The target was the MaoC family dehydratase of Escherichia albertii.

Target sequence: MTEAHIVAFAGITGDFFDVHMDDEFARQQGFPGRIAHGLLGLALTDGLKTRCTVRLRGIATLGWNWSFCEPLLPGDRISARICVVKKRPTKNSARGIVTFALQVINQQDVVIQQGETLLMMQY

Starting nanobody (both chains numbered sequentially, with no antibody scheme): QVQLQESGGGLVQAGGSLRLSCAVSGITISRKALYWYRQAPGKQRELVAIIMNNDRTLYADSAKGRFTISRDNTKNTVYLQMDNLKPEDTAVYYCNAERNRRDYWGQGTQVTVSS

The predicted pose of the binder on its target:
Amino acid sequence: MTEAHIVAFAGITGDFFDVHMDDEFARQQGFPGRIAHGLLGLALTDGLKTRCTVRLRGIATLGWNWSFCEPLLPGDRISARICVVKKRPTKNSARGIVTFALQVINQQDVVIQQGETLLMMQY
Amino acid sequence: QVQLQESGGGLVQAGGSLRLSCAVSGITISRKALYWYRQAPGKQRELVAIIMNNDRTLYADSAKGRFTISRDNTKNTVYLQMDNLKPEDTAVYYCNAERNRRDYWGQGTQVTVSS
């Protein structure tokens, strides 16, 4: 993850808050420099989930319950651990609602973001 | 070197309780998510419970409000309290942690629930 990702995400979302755009302001808040948007970390994680699980046929994301534990910094490398927690049937037996737990881990083996998502999936 | 050691399994009557422990060395659990899995004979290993580094917990449907995951960071130990046990809970129970994108498993502890 790079500063270019932060600038691009700011441009897409319109979130130009100084902690994401101004290194000096971010340092005044106690960070090493600018930090990524929390939602940028979540978006990158959702993308990682999709690329790593090409066999999963997701129909719709139904919800997220997400915690931002540590800042995501320029130069960080992130990975995600994904676990199936629950499966709930729907009236359509070819579909189910699956709860996934996710932990986002940086290059220092620190969980920086984590939570769960509910996904409607085709079996 | 990361090591996980489960204990507390055994034979119990249906409706009884057991408390499983997982002693962890080589990593500090306070900054990690920790997991309990189980594997019954002839079945795939399945997730039972997760405890996150902020103590948020998630449970599989098989736990059905009967199991409680917890941890003691000062002892670097994770627990699974199992109440109202049923014969279908019979399995080998494993604790699991991840470090550097690698899974670490304990040897497992057998839980047997008799009718």

All structures and binding effects described here came from computation, not from experiment.

The first variant carried R56H, in the binder's CDR2, and scored below the starting design, which remained the baseline. R56 had packed against target N65, hydrogen-bonded to its side chain and backbone, and formed a salt bridge with target E116. With histidine there, the binder could not be placed reliably on the target, so the new contacts were unknown. Histidine is shorter than arginine and mostly uncharged at neutral pH, so it probably lacked the reach and charge for those interactions.

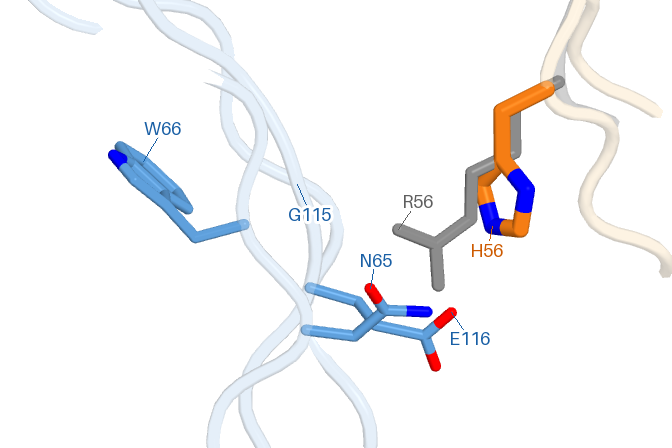
R56H beside target N65, W66, G115 and E116, with the old side chain in gray, the new one in orange and the target's residues in blue. Dashes in these pictures mark polar contacts in a single prediction; the text goes by what most predictions agree on, which may be fewer bonds.

R31Y in CDR1 and N96R in CDR3 were made together and were predicted to weaken binding. In the baseline, binder R31 only grazed target V111, while binder N96 hydrogen-bonded to target R81. The variant's position on the target was uncertain. An arginine at 96 would bring a long, positive side chain up to another arginine, a plausible source of repulsion, but the effects of the two edits could not be separated.

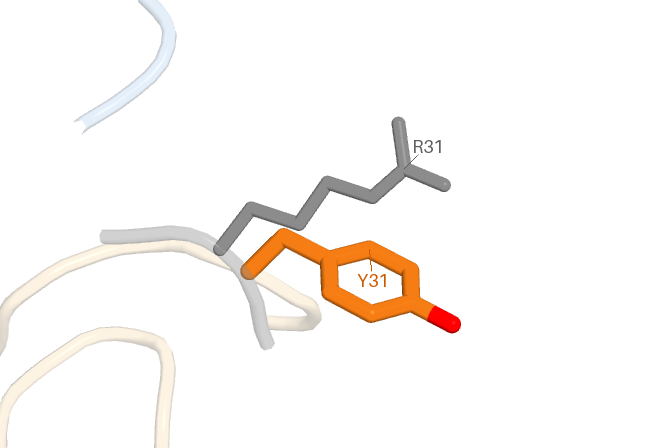
Close-up of R31Y, with no target residue near enough to be drawn.

With R56S, the modelled interaction got weaker, and no dependable binding arrangement emerged. Serine can form hydrogen bonds, but it is neutral and far too short to span target N65 and E116 as the arginine had. Taken with the histidine result, this suggested that polarity alone was not enough at binder position 56, and that length, positive charge or both mattered.

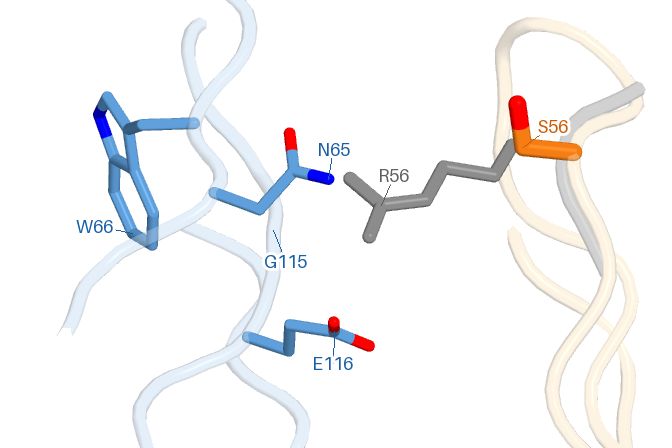
R56S near target N65, W66, G115 and E116, with the variant laid onto the earlier design's pose.

The CDR2 edit L58M was predicted to destabilize the complex. Binder L58 had rested against target V85, A101 and E116, on the face of a β-sheet, whereas the methionine variant had no well-defined placement. Methionine is also hydrophobic, but it is unbranched and more flexible. The spot therefore seemed to select for shape as well as for nonpolar character.

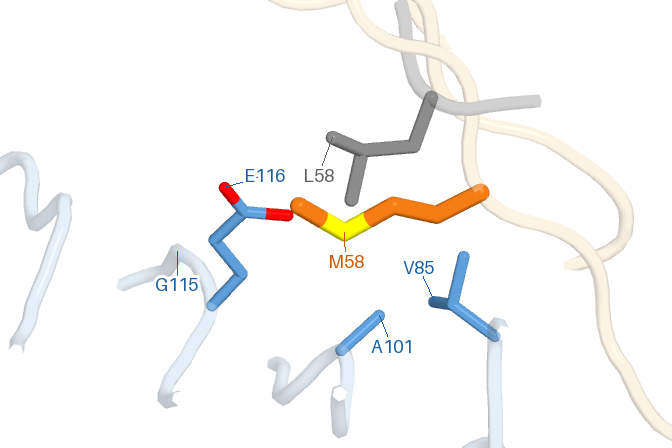
L58M with target V85, A101, G115 and E116.

E98G, in CDR3, scored far above the starting design and became the new baseline. The contacts at position 98 did not explain this, since glutamate and glycine alike made only marginal contact with target R81 and I105. The differences lay elsewhere. Binder K32 now packed against target D109 and no longer hydrogen-bonded to its backbone, binder Y35 gained packing with target Q103, and binder I50 settled against target C83. Packing was lost between binder A33 and target Q103, and between binder M52 and target G115. One possible reading was that the glutamate had been a liability, a charge at the interface without a firm partner, and that its removal let the binder seat differently.

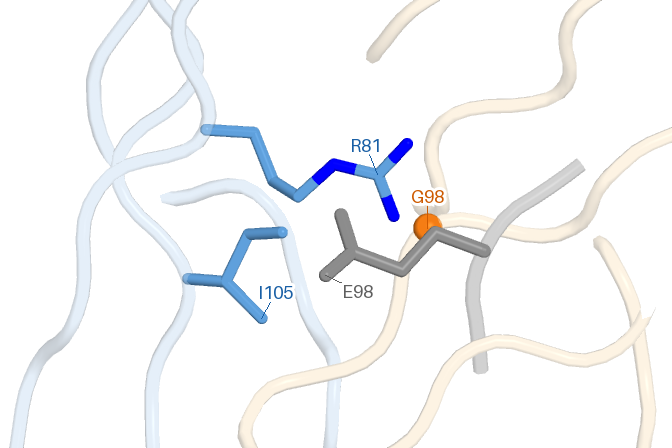
E98G with target R81 and I105.

The modelled interface deteriorated sharply with K32G, in CDR1. The binder's lysine had lain against target D109, an acidic loop residue with which it had formed a salt bridge in the starting design. The glycine variant could not be positioned with any certainty. Glycine removes both the side chain that packed there and the complementary charge, and it may also have loosened CDR1.

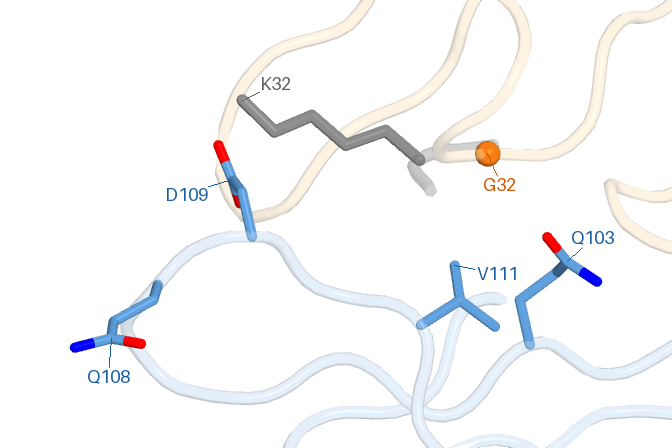
K32G with target Q103, Q108, D109 and V111.

R31I was predicted to weaken binding greatly. Although peripheral in the starting design, binder R31 was well engaged in the current baseline: it formed a salt bridge with target E70, packed against target V110 and shared a backbone-to-backbone hydrogen bond with target V111. Isoleucine merely brushed target D109, V110 and V111. Several changes that had accompanied E98G were also reversed, including the packing of binder Y35 on target Q103 and of binder I50 on target C83. The arginine thus appeared to help hold the more favorable seating, which a short, uncharged side chain could not do.

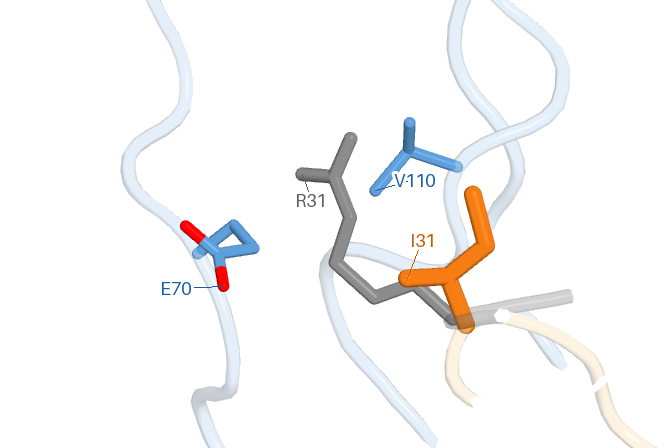
R31I with target E70 and V110.

The CDR2 pair N53Y and N54F scored about level with the baseline and was not carried forward. Binder N53 had packed against target C69 and V111 and hydrogen-bonded to target E70, Q114 and the backbone of V111. Tyrosine kept most of this and added packing on E70, but gave up the bond to V111. At position 54, phenylalanine packed against target C69, which asparagine had hardly reached. Meanwhile binder R56 lost its packing and backbone hydrogen bond with target Q114. There was apparently room for aromatic rings here, but the gains and losses may have cancelled.

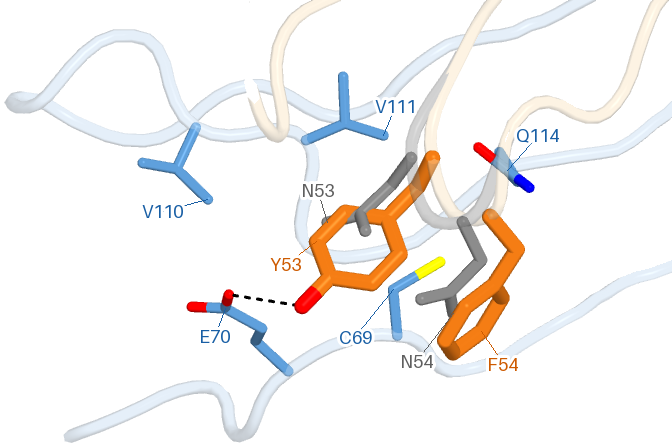
N53Y and N54F with target C69, E70, V110, V111 and Q114.

L58H scored far below the baseline. Binder L58 was by now packing against target A101, and the histidine variant yielded no trustworthy model of the complex. A flat, polar ring is a poor partner for an alanine methyl group, and partly burying its nitrogens may have carried a cost. As with methionine, the result suggested a preference for a branched aliphatic side chain.

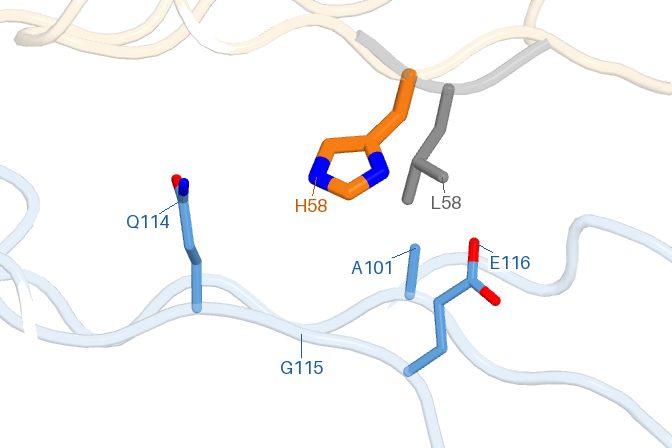
L58H with target A101, Q114, G115 and E116.

Combining Y35A in CDR1 with N53T in CDR2 left the modelled interaction essentially unchanged, and the baseline stood. Binder Y35 had packed against target R81, C83 and Q103 and hydrogen-bonded to Q103, whereas alanine scarcely reached R81. Threonine at 53 lost the asparagine's contacts with target C69 and E70 and its bond to the V111 backbone, but still packed on V111 and added a hydrogen bond to target Q114.

The neighboring contacts shifted too. Binder M52, R56 and L58 gained packing on target G115, E116 and V85, respectively, while M52 left target Q103 and R56 lost hydrogen bonds to target S67 and the Q114 backbone. This rearrangement may have compensated for the missing ring. At least alongside N53T, the tyrosine was dispensable despite its extensive contacts.

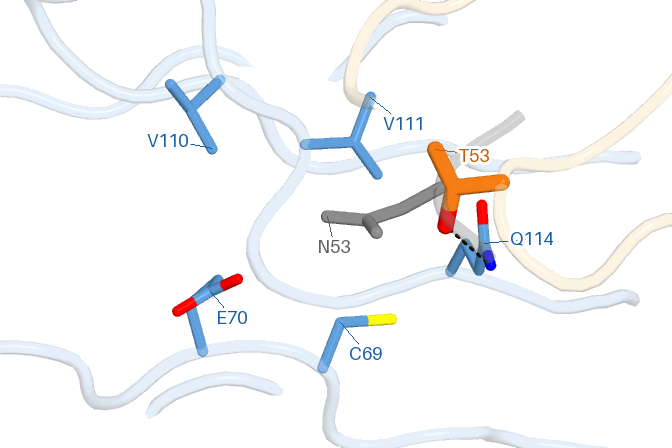
N53T with target C69, E70, V110, V111 and Q114.

A33L with Y35N, both in CDR1, was predicted to destabilize the complex severely. Binder A33 had sat at the very edge of contact with target Q103 and V111, and Y35 had covered target R81, C83 and Q103. Where this variant would sit was unresolved. Since alanine at 35 had been tolerated in the previous pair, loss of the ring alone was an unconvincing explanation. Leucine may have crowded position 33, or asparagine may have been poorly suited to 35, but neither edit was tested alone.

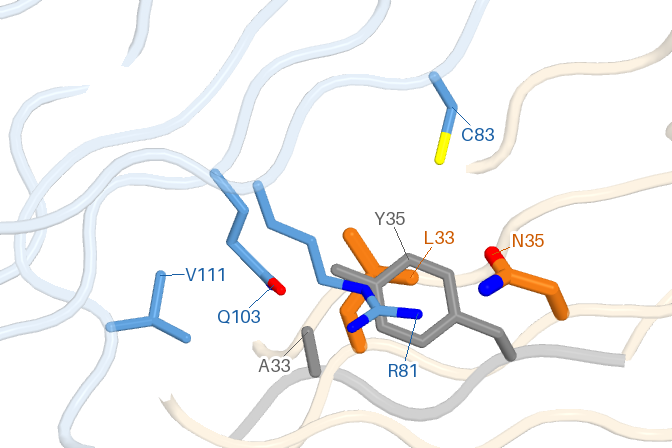
Y35N and A33L with target R81, C83, Q103 and V111.

The modelled interaction got much weaker with N96P. The binder's asparagine had hydrogen-bonded to target R81, and with proline no credible arrangement of the complex was found. Proline has no side-chain group that can accept that bond. It also lacks a backbone NH and restricts the chain, so it may have distorted the base of CDR3.

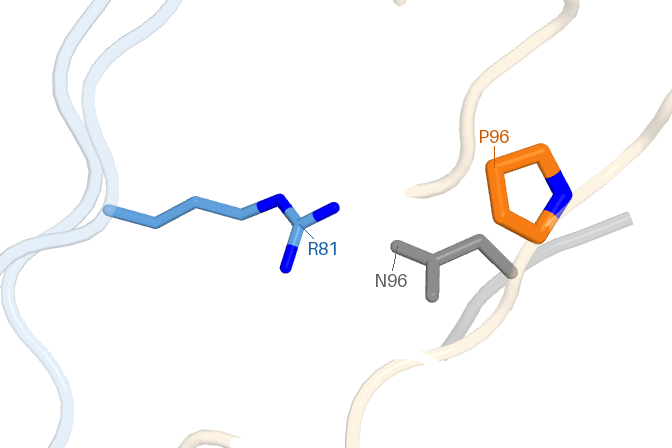
N96P with target R81.

D103L, near the end of CDR3, fell far below the baseline. Binder D103 had formed a salt bridge with target R81, and the leucine variant had no reliable placement. Leucine is similar in shape to aspartate but cannot pair with a positive charge. Together with the edits at 96, this pointed to R81 as a likely anchor that needed polar partners.

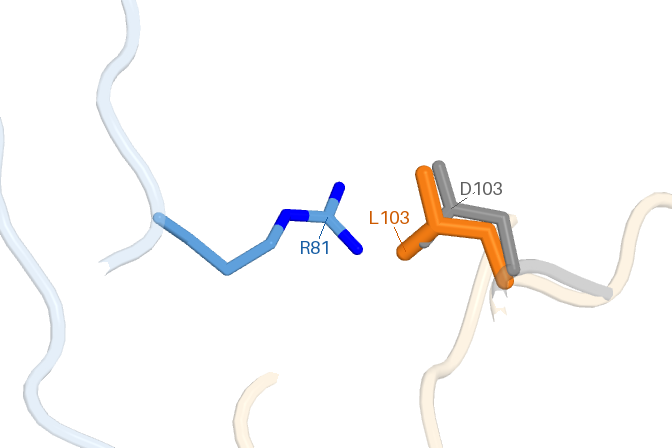
D103L near target R81, with the variant laid onto the earlier design's pose.

When A33T was paired with L58R, the modelled interface deteriorated greatly. In the baseline, binder A33 lay just within reach of target Q103 and V111, and binder L58 packed on target A101. The variant's contacts could not be established. Arginine would put a charge on a largely nonpolar spot, and any pairing with nearby target E116 was evidently not enough to rescue the variant. Threonine would add bulk at 33. Either edit could have been responsible.

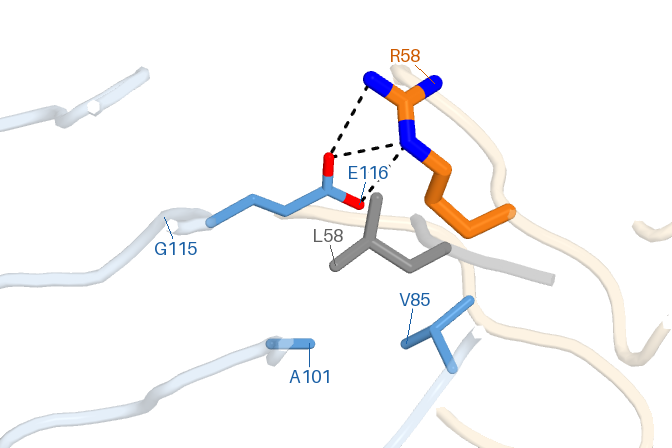
L58R with target V85, A101, G115 and E116.

L58I was predicted to strengthen binding, and this variant became the baseline, retaining E98G. Where the leucine had packed only against target A101, isoleucine reached V85 and E116 as well. Binder R56 lost its hydrogen bond to the backbone of target Q114. Isoleucine has the same size and nonpolar character as leucine but branches closer to the backbone, which probably fitted it more snugly to this sheet surface.

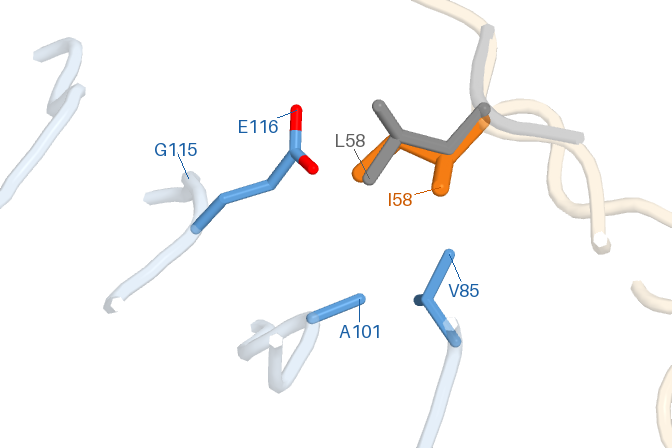
L58I with target V85, A101, G115 and E116.

With N54L in CDR2 and G98L in CDR3, the modelled interface improved, and both edits were kept. Binder N54 had made no consistent contact in the baseline, while leucine packed against target C69. Binder G98 had only skimmed target R81, I105 and D109, while leucine packed against R81, whose side chain offers a nonpolar stretch below its charged tip.

Elsewhere, binder framework residue Y37 regained a hydrogen bond to target R81, and binder R101 packed against target S79. Binder R99 lost its packing on target D109, and binder N100 lost hydrogen bonds to the backbones of target R77 and I105. Neither edit could be credited alone, especially as phenylalanine at 54 had also reached C69 in a pair with no net gain. The result did suggest that the earlier benefit at 98 came from removing glutamate more than from a need for glycine.

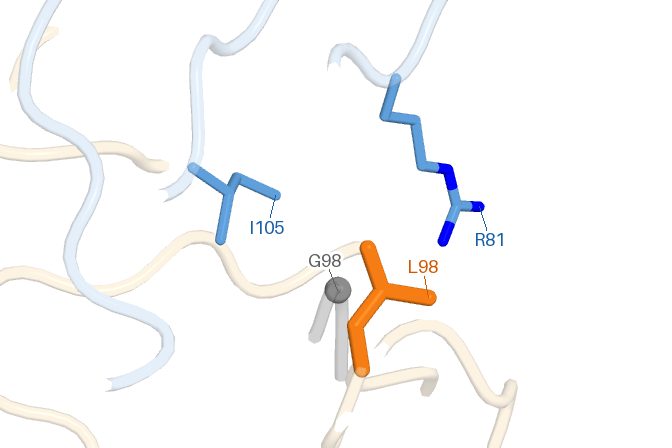
G98L with target R81 and I105.

This last variant was the best overall. It differed from the starting design by N54L, L58I and E98L and scored far above it, although its predicted interface was only moderately confident.

Final nanobody: QVQLQESGGGLVQAGGSLRLSCAVSGITISRKALYWYRQAPGKQRELVAIIMNLDRTIYADSAKGRFTISRDNTKNTVYLQMDNLKPEDTAVYYCNALRNRRDYWGQGTQVTVSS

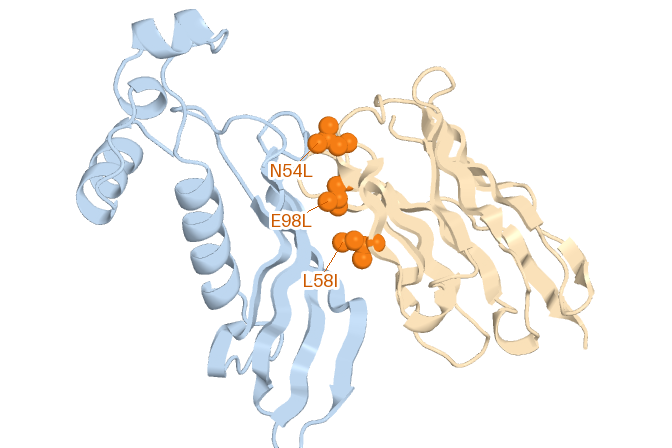
The whole final complex, with the target in pale blue, the binder in pale orange and the side chains that differ from the start as orange spheres.

Overall, the predictions favored a binder that surrounded target R81 with suitable partners: an acidic side chain at 103 and hydrogen bonding from N96, joined in the final design by Y37 and by the packing of L98. They favored long, positive side chains facing the target's acidic and polar residues, with R31 at E70, K32 at D109 and R56 at N65 and S67, near E116. On target V85 and A101, they favored a branched aliphatic residue at binder position 58, with isoleucine the best of those tried. Binder positions 53 and 54, beside target C69, were more permissive, and Y35 could be given up in one pairing.

The predictions disfavored shortening or neutralizing binder residues 31, 32 and 56, proline at 96, leucine at 103, glutamate at 98, and methionine or histidine at 58. Arginine at 58 or 96, tyrosine at 31, asparagine at 35 and larger residues at 33 appeared only in pairs that scored below their baseline, so the case against each of them was less certain.